A binder at this site had to cover exposed aromatic and aliphatic side chains while accommodating the charged groups around them, many of them acidic. The site, a mostly helical surface with adjoining loops, belonged to a putative DNA packaging protein from Paeniclostridium, and the binder was a nanobody. All structures and binding effects described here, however plausible, were computed rather than measured.

Target sequence: MILTLEETKKFLKVDFDDDDEDIQDCIDAAEEYLKDATGKEFTSENKRAKRYCKILVNEWYKDKGLMEEEKRKKRVRFSLQTIMTQLKYGD

Starting nanobody: QVQLQESGGGLVEAGGSLRLSCLGSGLFAILGSVGWFRQAPGKEREFVASISRGGRYTNYADSVKGRFTISRDNAKNTVYLQMSSLKPEDTAVYYCAGSRPFFGLVWGQGTQVTVSS

A model of the two together, with the target as the first chain:
Amino acid sequence: MILTLEETKKFLKVDFDDDDEDIQDCIDAAEEYLKDATGKEFTSENKRAKRYCKILVNEWYKDKGLMEEEKRKKRVRFSLQTIMTQLKYGD
Amino acid sequence: QVQLQESGGGLVEAGGSLRLSCLGSGLFAILGSVGWFRQAPGKEREFVASISRGGRYTNYADSVKGRFTISRDNAKNTVYLQMSSLKPEDTAVYYCAGSRPFFGLVWGQGTQVTVSS
Repeated sequence: MILTLEETKKFLKVDFDDDDEDIQDCIDAAEEYLKDATGKEFTSENKRAKRYCKILVNEWYKDKGLMEEEKRKKRVRFSLQTIMTQLKYGD
Repeated sequence: QVQLQESGGGLVEAGGSLRLSCLGSGLFAILGSVGWFRQAPGKEREFVASISRGGRYTNYADSVKGRFTISRDNAKNTVYLQMSSLKPEDTAVYYCAGSRPFFGLVWGQGTQVTVSS
């Protein structure tokens, strides 16, 4: 387990429970994606894996439609690519 | 590594109904929002409808609001567009599209909808 629901709601700034199932789905999907992409399993002790999952969950949860924030999307893409390289090939 | 495939298009009389399906394969779970666009002959592709990953947030083009309903079943990797009160102006190729966090939209191949008067 990389992220808990409680800590995820905190960084998403969600103070209601209506989206708990959706947020948990995003958490589970991020952990599954990371395992599939790297061939590794991570825990909350790996800060890079935790940051990767936070970024991915934030992008999924806050995506309310097919709208695009060009500058934010570029920064997100760069960050995710950098962290993934470190998770695959770094320590 | 995610692919989208539309189905359910066809010929229908004005005032009729159709349900389009968009089936995802591969890493469908990577997608955030999913939606539909359409392109009529000689026109640019235009937005029709979208639905968020969790299904709680929907958007519609003004031209289809009240007539079309988008829904999503993540367990089946499928997004639906229920079209009602169809008009000849709805005639177009309908495309499914999905948002990815790393890249731009992924697109299906399209399904033809023809509404006869």

Numbering ran sequentially along each chain, not by an antibody scheme. In the starting model, the nanobody's CDR1 lay against target Y33, W60 and the loop from D63 to L66. CDR2 formed salt bridges with target D19 and D25, and CDR3 packed against target Y33, Y52, L56 and L80. Mutations were always in the nanobody, and each variant was compared with the template, the best design up to that point.

With I30S in CDR1 and P101L in CDR3, predicted binding was weaker. Serine kept the backbone hydrogen bond to target W60 but gave up isoleucine's packing on Y33 and W60. Leucine traded proline's contact with target L56 for E59, W60 and D63. Lost nonpolar surface or a less rigid CDR3 could have been responsible, and the starting design remained the template.

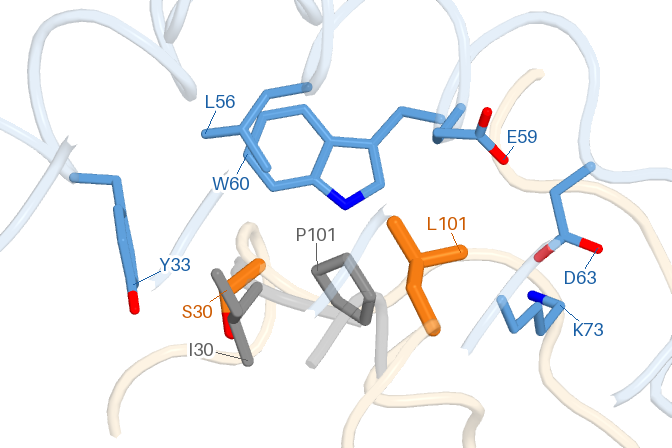
P101L and I30S, with old side chains in gray, new ones in orange, and target residues including Y33, L56 and W60 in blue. Each close-up shows one of several predicted models, with close polar atoms joined by dashes; the description keeps to bonds found in a majority of the models.

L31G in CDR1 together with F102Y in CDR3 was predicted to be deleterious. Binder L31 had only grazed target W60, whereas F102 had nestled among target Y33, Y52 and L80. The variant could not be placed reliably, so an unwelcome hydroxyl or a loosened CDR1 were only possible explanations.

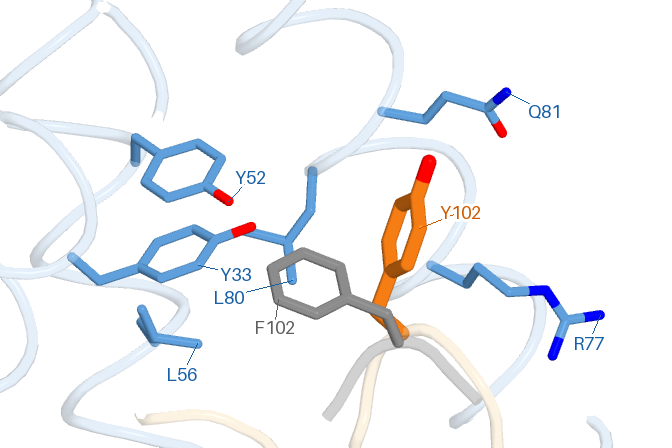
F102Y with target Y33, Y52, L56 and L80.

Combining G54K in CDR2 with A97M in CDR3 was expected to hurt greatly. The original residues had made only marginal contact with target D22 and L66, respectively. Lysine might seem suited to this acidic stretch, but no dependable binding geometry emerged. Either larger side chain may have crowded its surroundings.

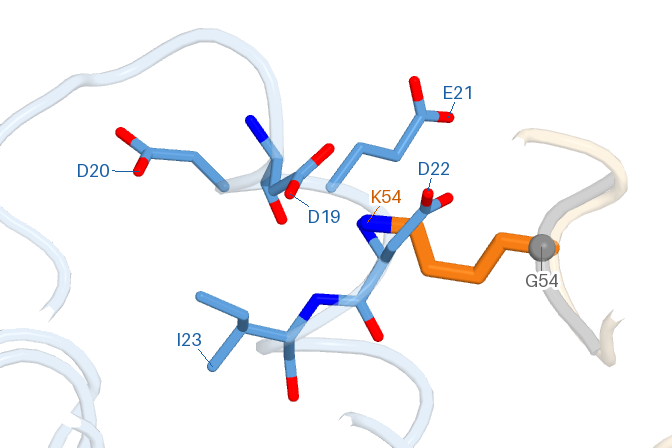
G54K, laid onto the earlier design's pose, with target residues D19 to I23.

A29Y in CDR1 and F103Y in CDR3 gave stronger predicted binding. Where alanine had hardly reached the target, binder Y29 packed on target A29, E32 and Y33 and hydrogen-bonded to D36 and the Y33 backbone. Binder Y103 went from phenylalanine's glancing contact with target R77 to packing on it and hydrogen-bonding to Q81. Both rings offered a flat surface with a polar tip, so either may have contributed. This variant became the template.

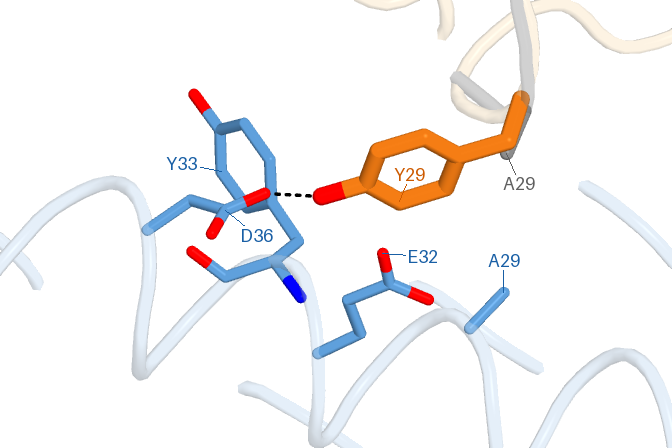
A29Y with target A29, E32, Y33 and D36.

The pairing of V34M in CDR1 and Y57F in CDR2 was predicted to be neutral. Methionine, like valine, scarcely met target L66. Binder F57 packed on target K64, whereas the template's tyrosine had only brushed D19. Meanwhile, binder R56 lost a salt bridge to target D22, perhaps offsetting that gain. Neither mutation was kept.

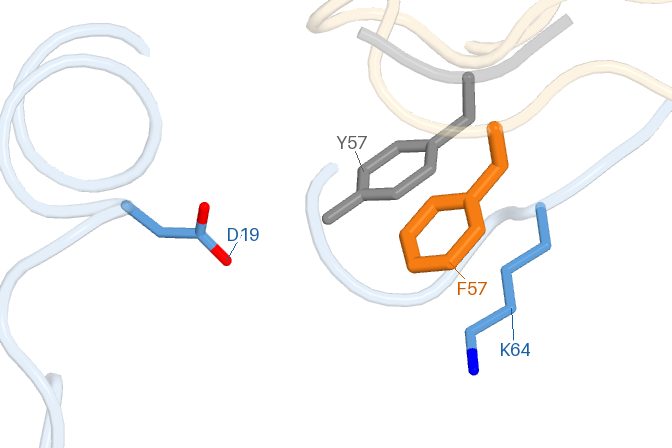
Y57F with target D19 and K64.

Predicted binding weakened with Y29S and I30S, both in CDR1. Binder S29 hydrogen-bonded to target E32 but gave up the ring's packing and its bonds to Y33 and D36. Binder S30 still contacted target Y33 and the backbone bond to W60 survived. The changes pointed to the missing ring, although the serine at 30 may also have mattered.

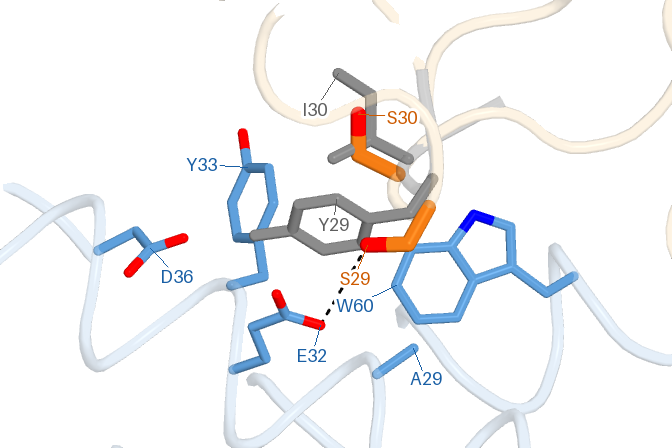
Y29S and I30S with target A29, E32, Y33, D36 and W60.

Y57F, this time with R100L in CDR3, was expected to help. Binder F57 again exchanged slight contact with target D19 for packing on K64. Position 100 lost its backbone hydrogen bond to target K73 and made no lasting contact, but its neighbors adjusted: binder P101 gained packing on target W60, while F102 and Y103 formed backbone hydrogen bonds to target Q81 and R77. Because Y57F had been neutral with another partner, R100L may have let CDR3 settle, perhaps by removing a positive charge near basic target residues. Both mutations entered the template.

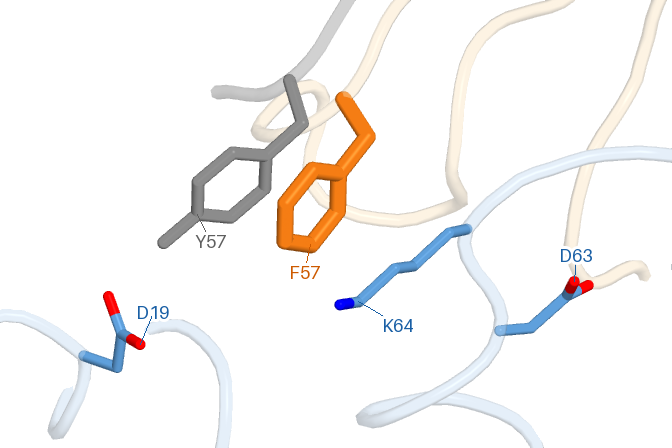
Y57F with target D19, D63 and K64.

For S33P in CDR1 with R56K in CDR2, predicted binding was much weaker. Binder S33 had hydrogen-bonded to target D63 through both backbone and side chain, and also to the G65 backbone. Proline, which has neither an amide hydrogen nor a hydroxyl, merely packed on target D63 and L66. Lysine lost arginine's salt bridge to target D19, instead touching D22 and bonding to the D18 backbone. Either loss of polar anchoring could have been costly.

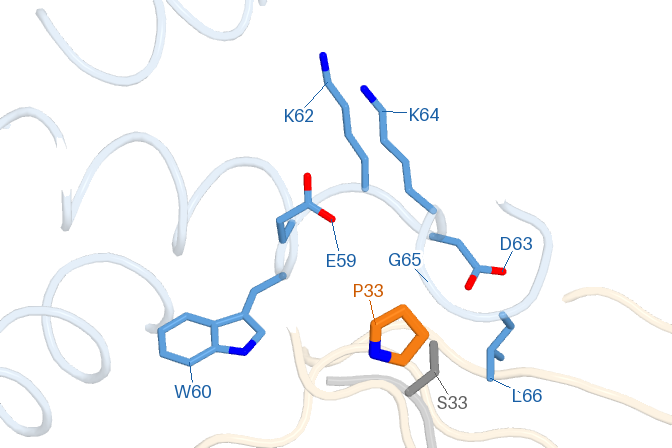
S33P with target D63, K64, G65 and L66.

Two CDR3 mutations, A97V and Y103E, left predicted binding about the same. Valine turned alanine's faint contact with target L66 into packing. Glutamate lost the backbone hydrogen bond to target R77 and formed no salt bridge with it, despite the opposite charge. The effects may have cancelled or both been small, and the template was unchanged.

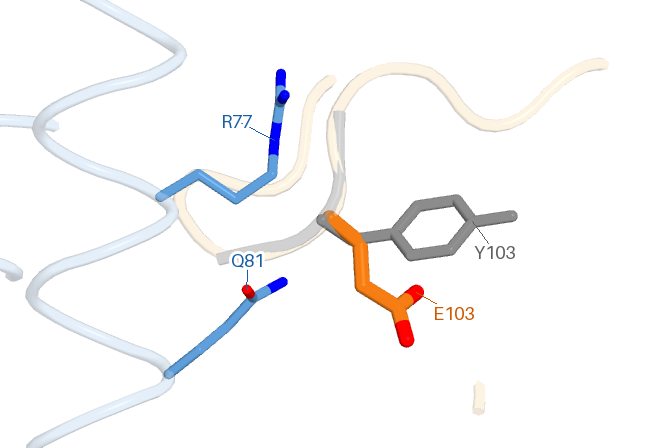
Y103E with target R77 and Q81.

The CDR1 pair Y29D and L31A was expected to hurt. Aspartate lost tyrosine's packing and hydrogen bonds, only skimming target A29 and W60, while position 31 stayed at the fringe of W60. A short, negative side chain was probably a poor match for a patch bordered by target E32 and D36.

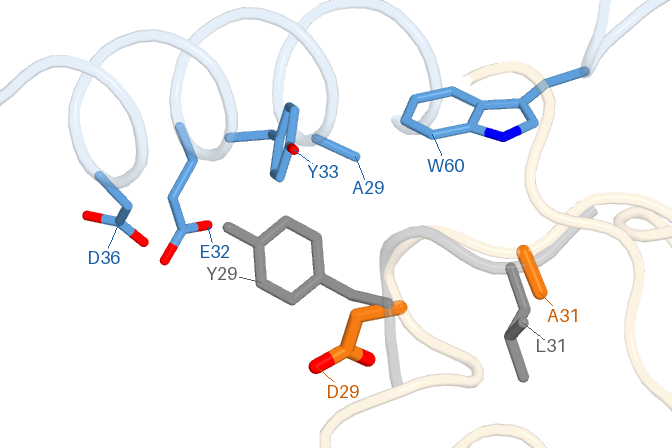
Y29D and L31A with target A29, E32, Y33, D36 and W60.

Y29W combined with F57R was predicted to be deleterious. Tryptophan preserved the packing on target A29, E32 and Y33, but not tyrosine's hydrogen bonds. Arginine left target K64, a like charge, and bonded to the backbone of Y61 and D63. The cost may have come from the bulkier ring at 29 or the lost aromatic packing at 57.

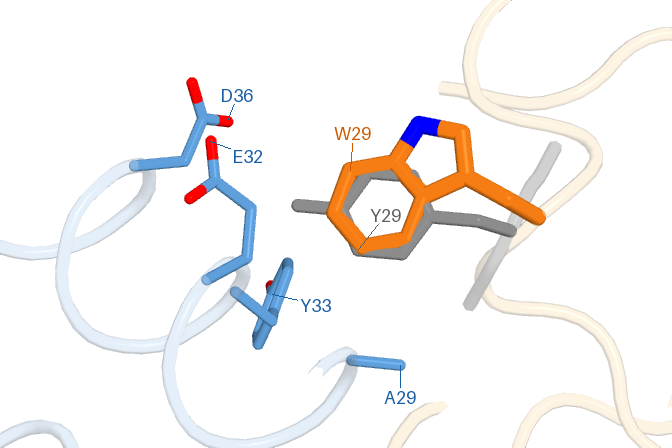
Y29W with target A29, E32, Y33 and D36.

F57Y and Y103P together weakened predicted binding. Tyrosine packed on target K64 as phenylalanine had. Proline packed on target K73, K74 and R77 but lost the backbone hydrogen bond to R77. Binder P101 also came off target W60, and binder F102 off target Y33. Since losing that hydrogen bond had been tolerated with glutamate, a reshaped CDR3 seemed the likelier cause.

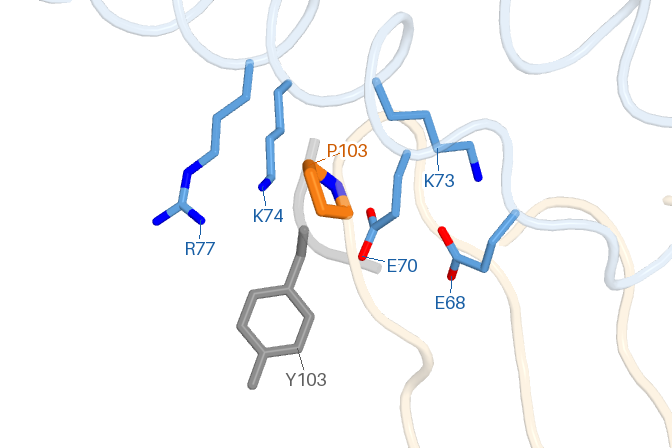
Y103P with target K73, K74 and R77, the old binder laid onto the new pose.

Predicted binding was stronger with Y29F and G35S, both in CDR1. Phenylalanine retained the packing on target A29, E32 and Y33 without tyrosine's hydrogen bonds. Binder G35 had just reached target L66, and serine made no persistent contact. Nearby, binder S50 took over from S33 in bonding to and packing on target G65, and binder L27 gained packing on target D36. The mutated residues' own contacts did not explain the gain, which may have been indirect. The template took on both mutations.

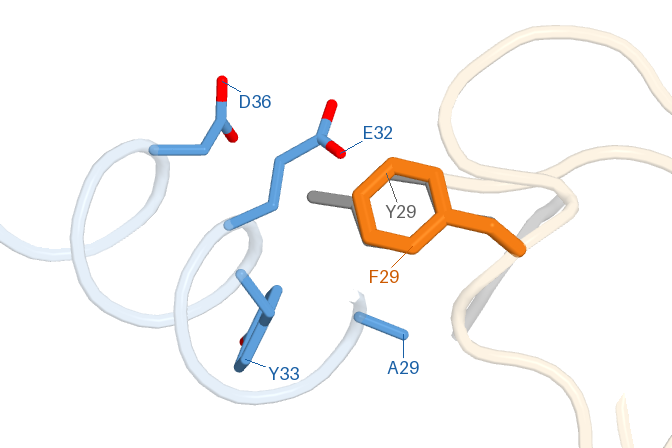
Y29F with target A29, E32, Y33 and D36.

F29M, accompanied by G104D in CDR3, was expected to hurt. Methionine still covered target A29 and E32 but missed Y33, suggesting that a flexible chain could not stand in for the ring. Aspartate, like glycine, stayed at the edge of target R77, and binder F102 lost its backbone bond to target Q81, so a disturbed CDR3 was also possible.

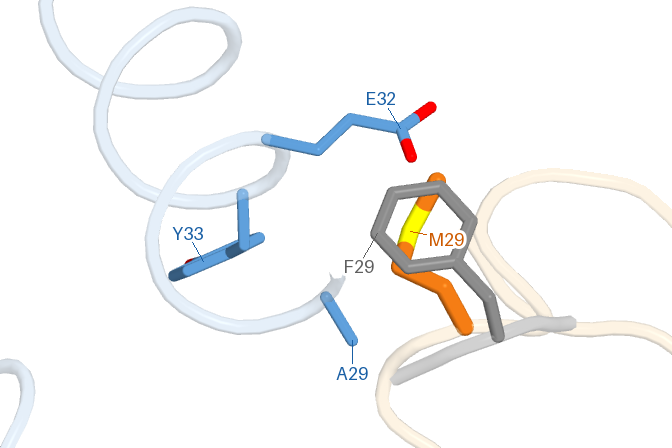
F29M with target A29, E32 and Y33.

F29Y with I30V was predicted to be neutral and was not adopted. Tyrosine kept the ring packing and restored hydrogen bonds to target D36 and the Y33 backbone. Valine preserved isoleucine's contacts and also packed on target W60. The restored bonds apparently added little, perhaps because they only replaced bonds to water. This hinted that G35S had contributed to the earlier gain, though no variant isolated it.

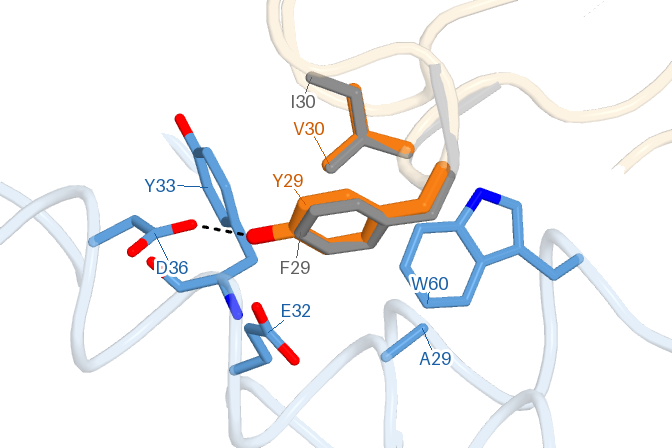
F29Y and I30V with target A29, E32, Y33, D36 and W60.

F29N plus P101F was predicted to be strongly deleterious. Asparagine touched target A29 and hydrogen-bonded to E32 but no longer covered Y33. Binder F101 kept proline's contacts with target L56 and E59 and reached K73, R77 and L80, but left W60. Binder I30 and S33 lost their backbone bonds to target W60 and D63, suggesting that the new contacts came at the price of a displaced CDR1.

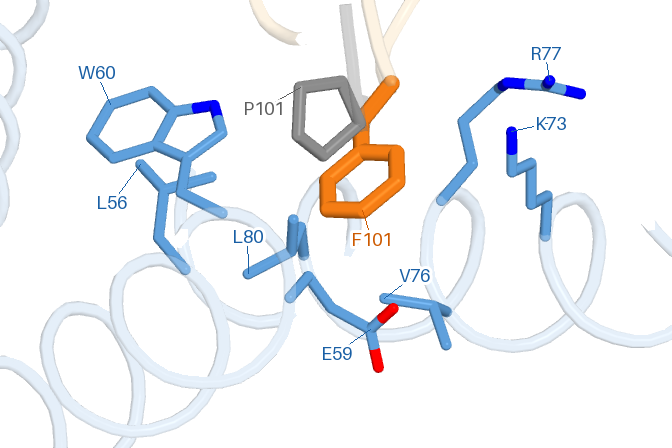
P101F with target L56, E59, W60, K73, R77 and L80.

With P101M and G104A in CDR3, predicted binding was far weaker. Methionine packed on target L56 and E59 but lost proline's contact with W60. Alanine remained as peripheral to target R77 as glycine had been, and binder Y103 lost its backbone bond to that arginine. Proline and glycine both have unusual backbone preferences, so either replacement may have upset the loop's shape.

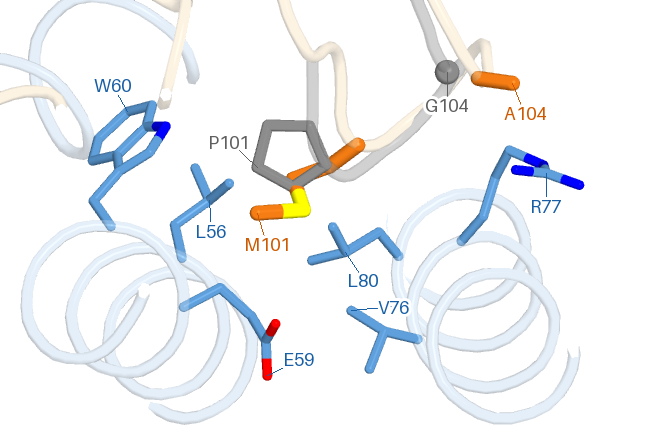
P101M and G104A with target L56, E59, W60 and R77.

The best design overall came from the Y29F and G35S variant and differed from the start by A29F, G35S, Y57F, R100L and F103Y. Its predicted binding was far stronger than the starting nanobody's, and its interface was modelled with confidence.

Final nanobody: QVQLQESGGGLVEAGGSLRLSCLGSGLFFILGSVSWFRQAPGKEREFVASISRGGRFTNYADSVKGRFTISRDNAKNTVYLQMSSLKPEDTAVYYCAGSLPFYGLVWGQGTQVTVSS

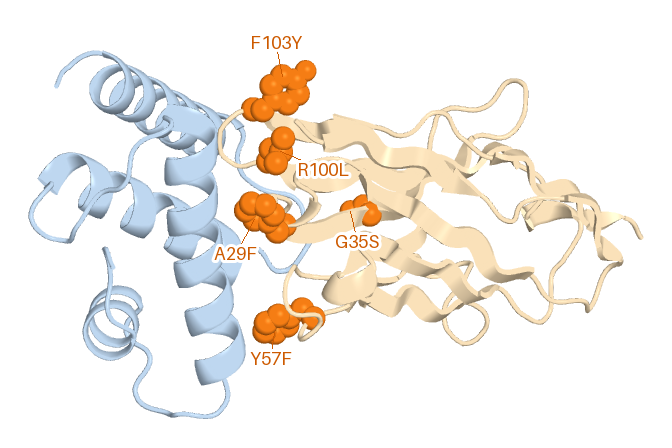
The whole final complex, with the target in pale blue, the nanobody in pale orange and the side chains that differ from the start as orange spheres.

For this target, the predictions favored a nonpolar core with polar anchors around it, with the caveat that every mutation was tested in a pair. In CDR1, they favored phenylalanine or tyrosine at 29 over target A29, E32 and Y33, isoleucine or valine at 30 beside target Y33 and W60, and serine at 33 to hydrogen-bond with target D63. In CDR2, the best model paired binder R53 and R56 with target D25, D19 and D22, and rested binder F57 on target K64. In CDR3, it set proline at 101 against target L56, E59 and W60, phenylalanine at 102 against target Y33 and L80, and the backbone of 102 and 103 against target Q81 and R77. Binder S35 and L100 accompanied predicted gains without steady contacts of their own.

The predictions disfavored variants with small polar residues, methionine or tryptophan at binder position 29, serine at 30, proline at 33 or 103, or arginine at 57. The same held for every tested replacement of binder L31, G54, R56, P101, F102 and G104. Added charge or extra contacts were no guarantee of stronger predicted binding, especially when the loops lost their existing hold on the target.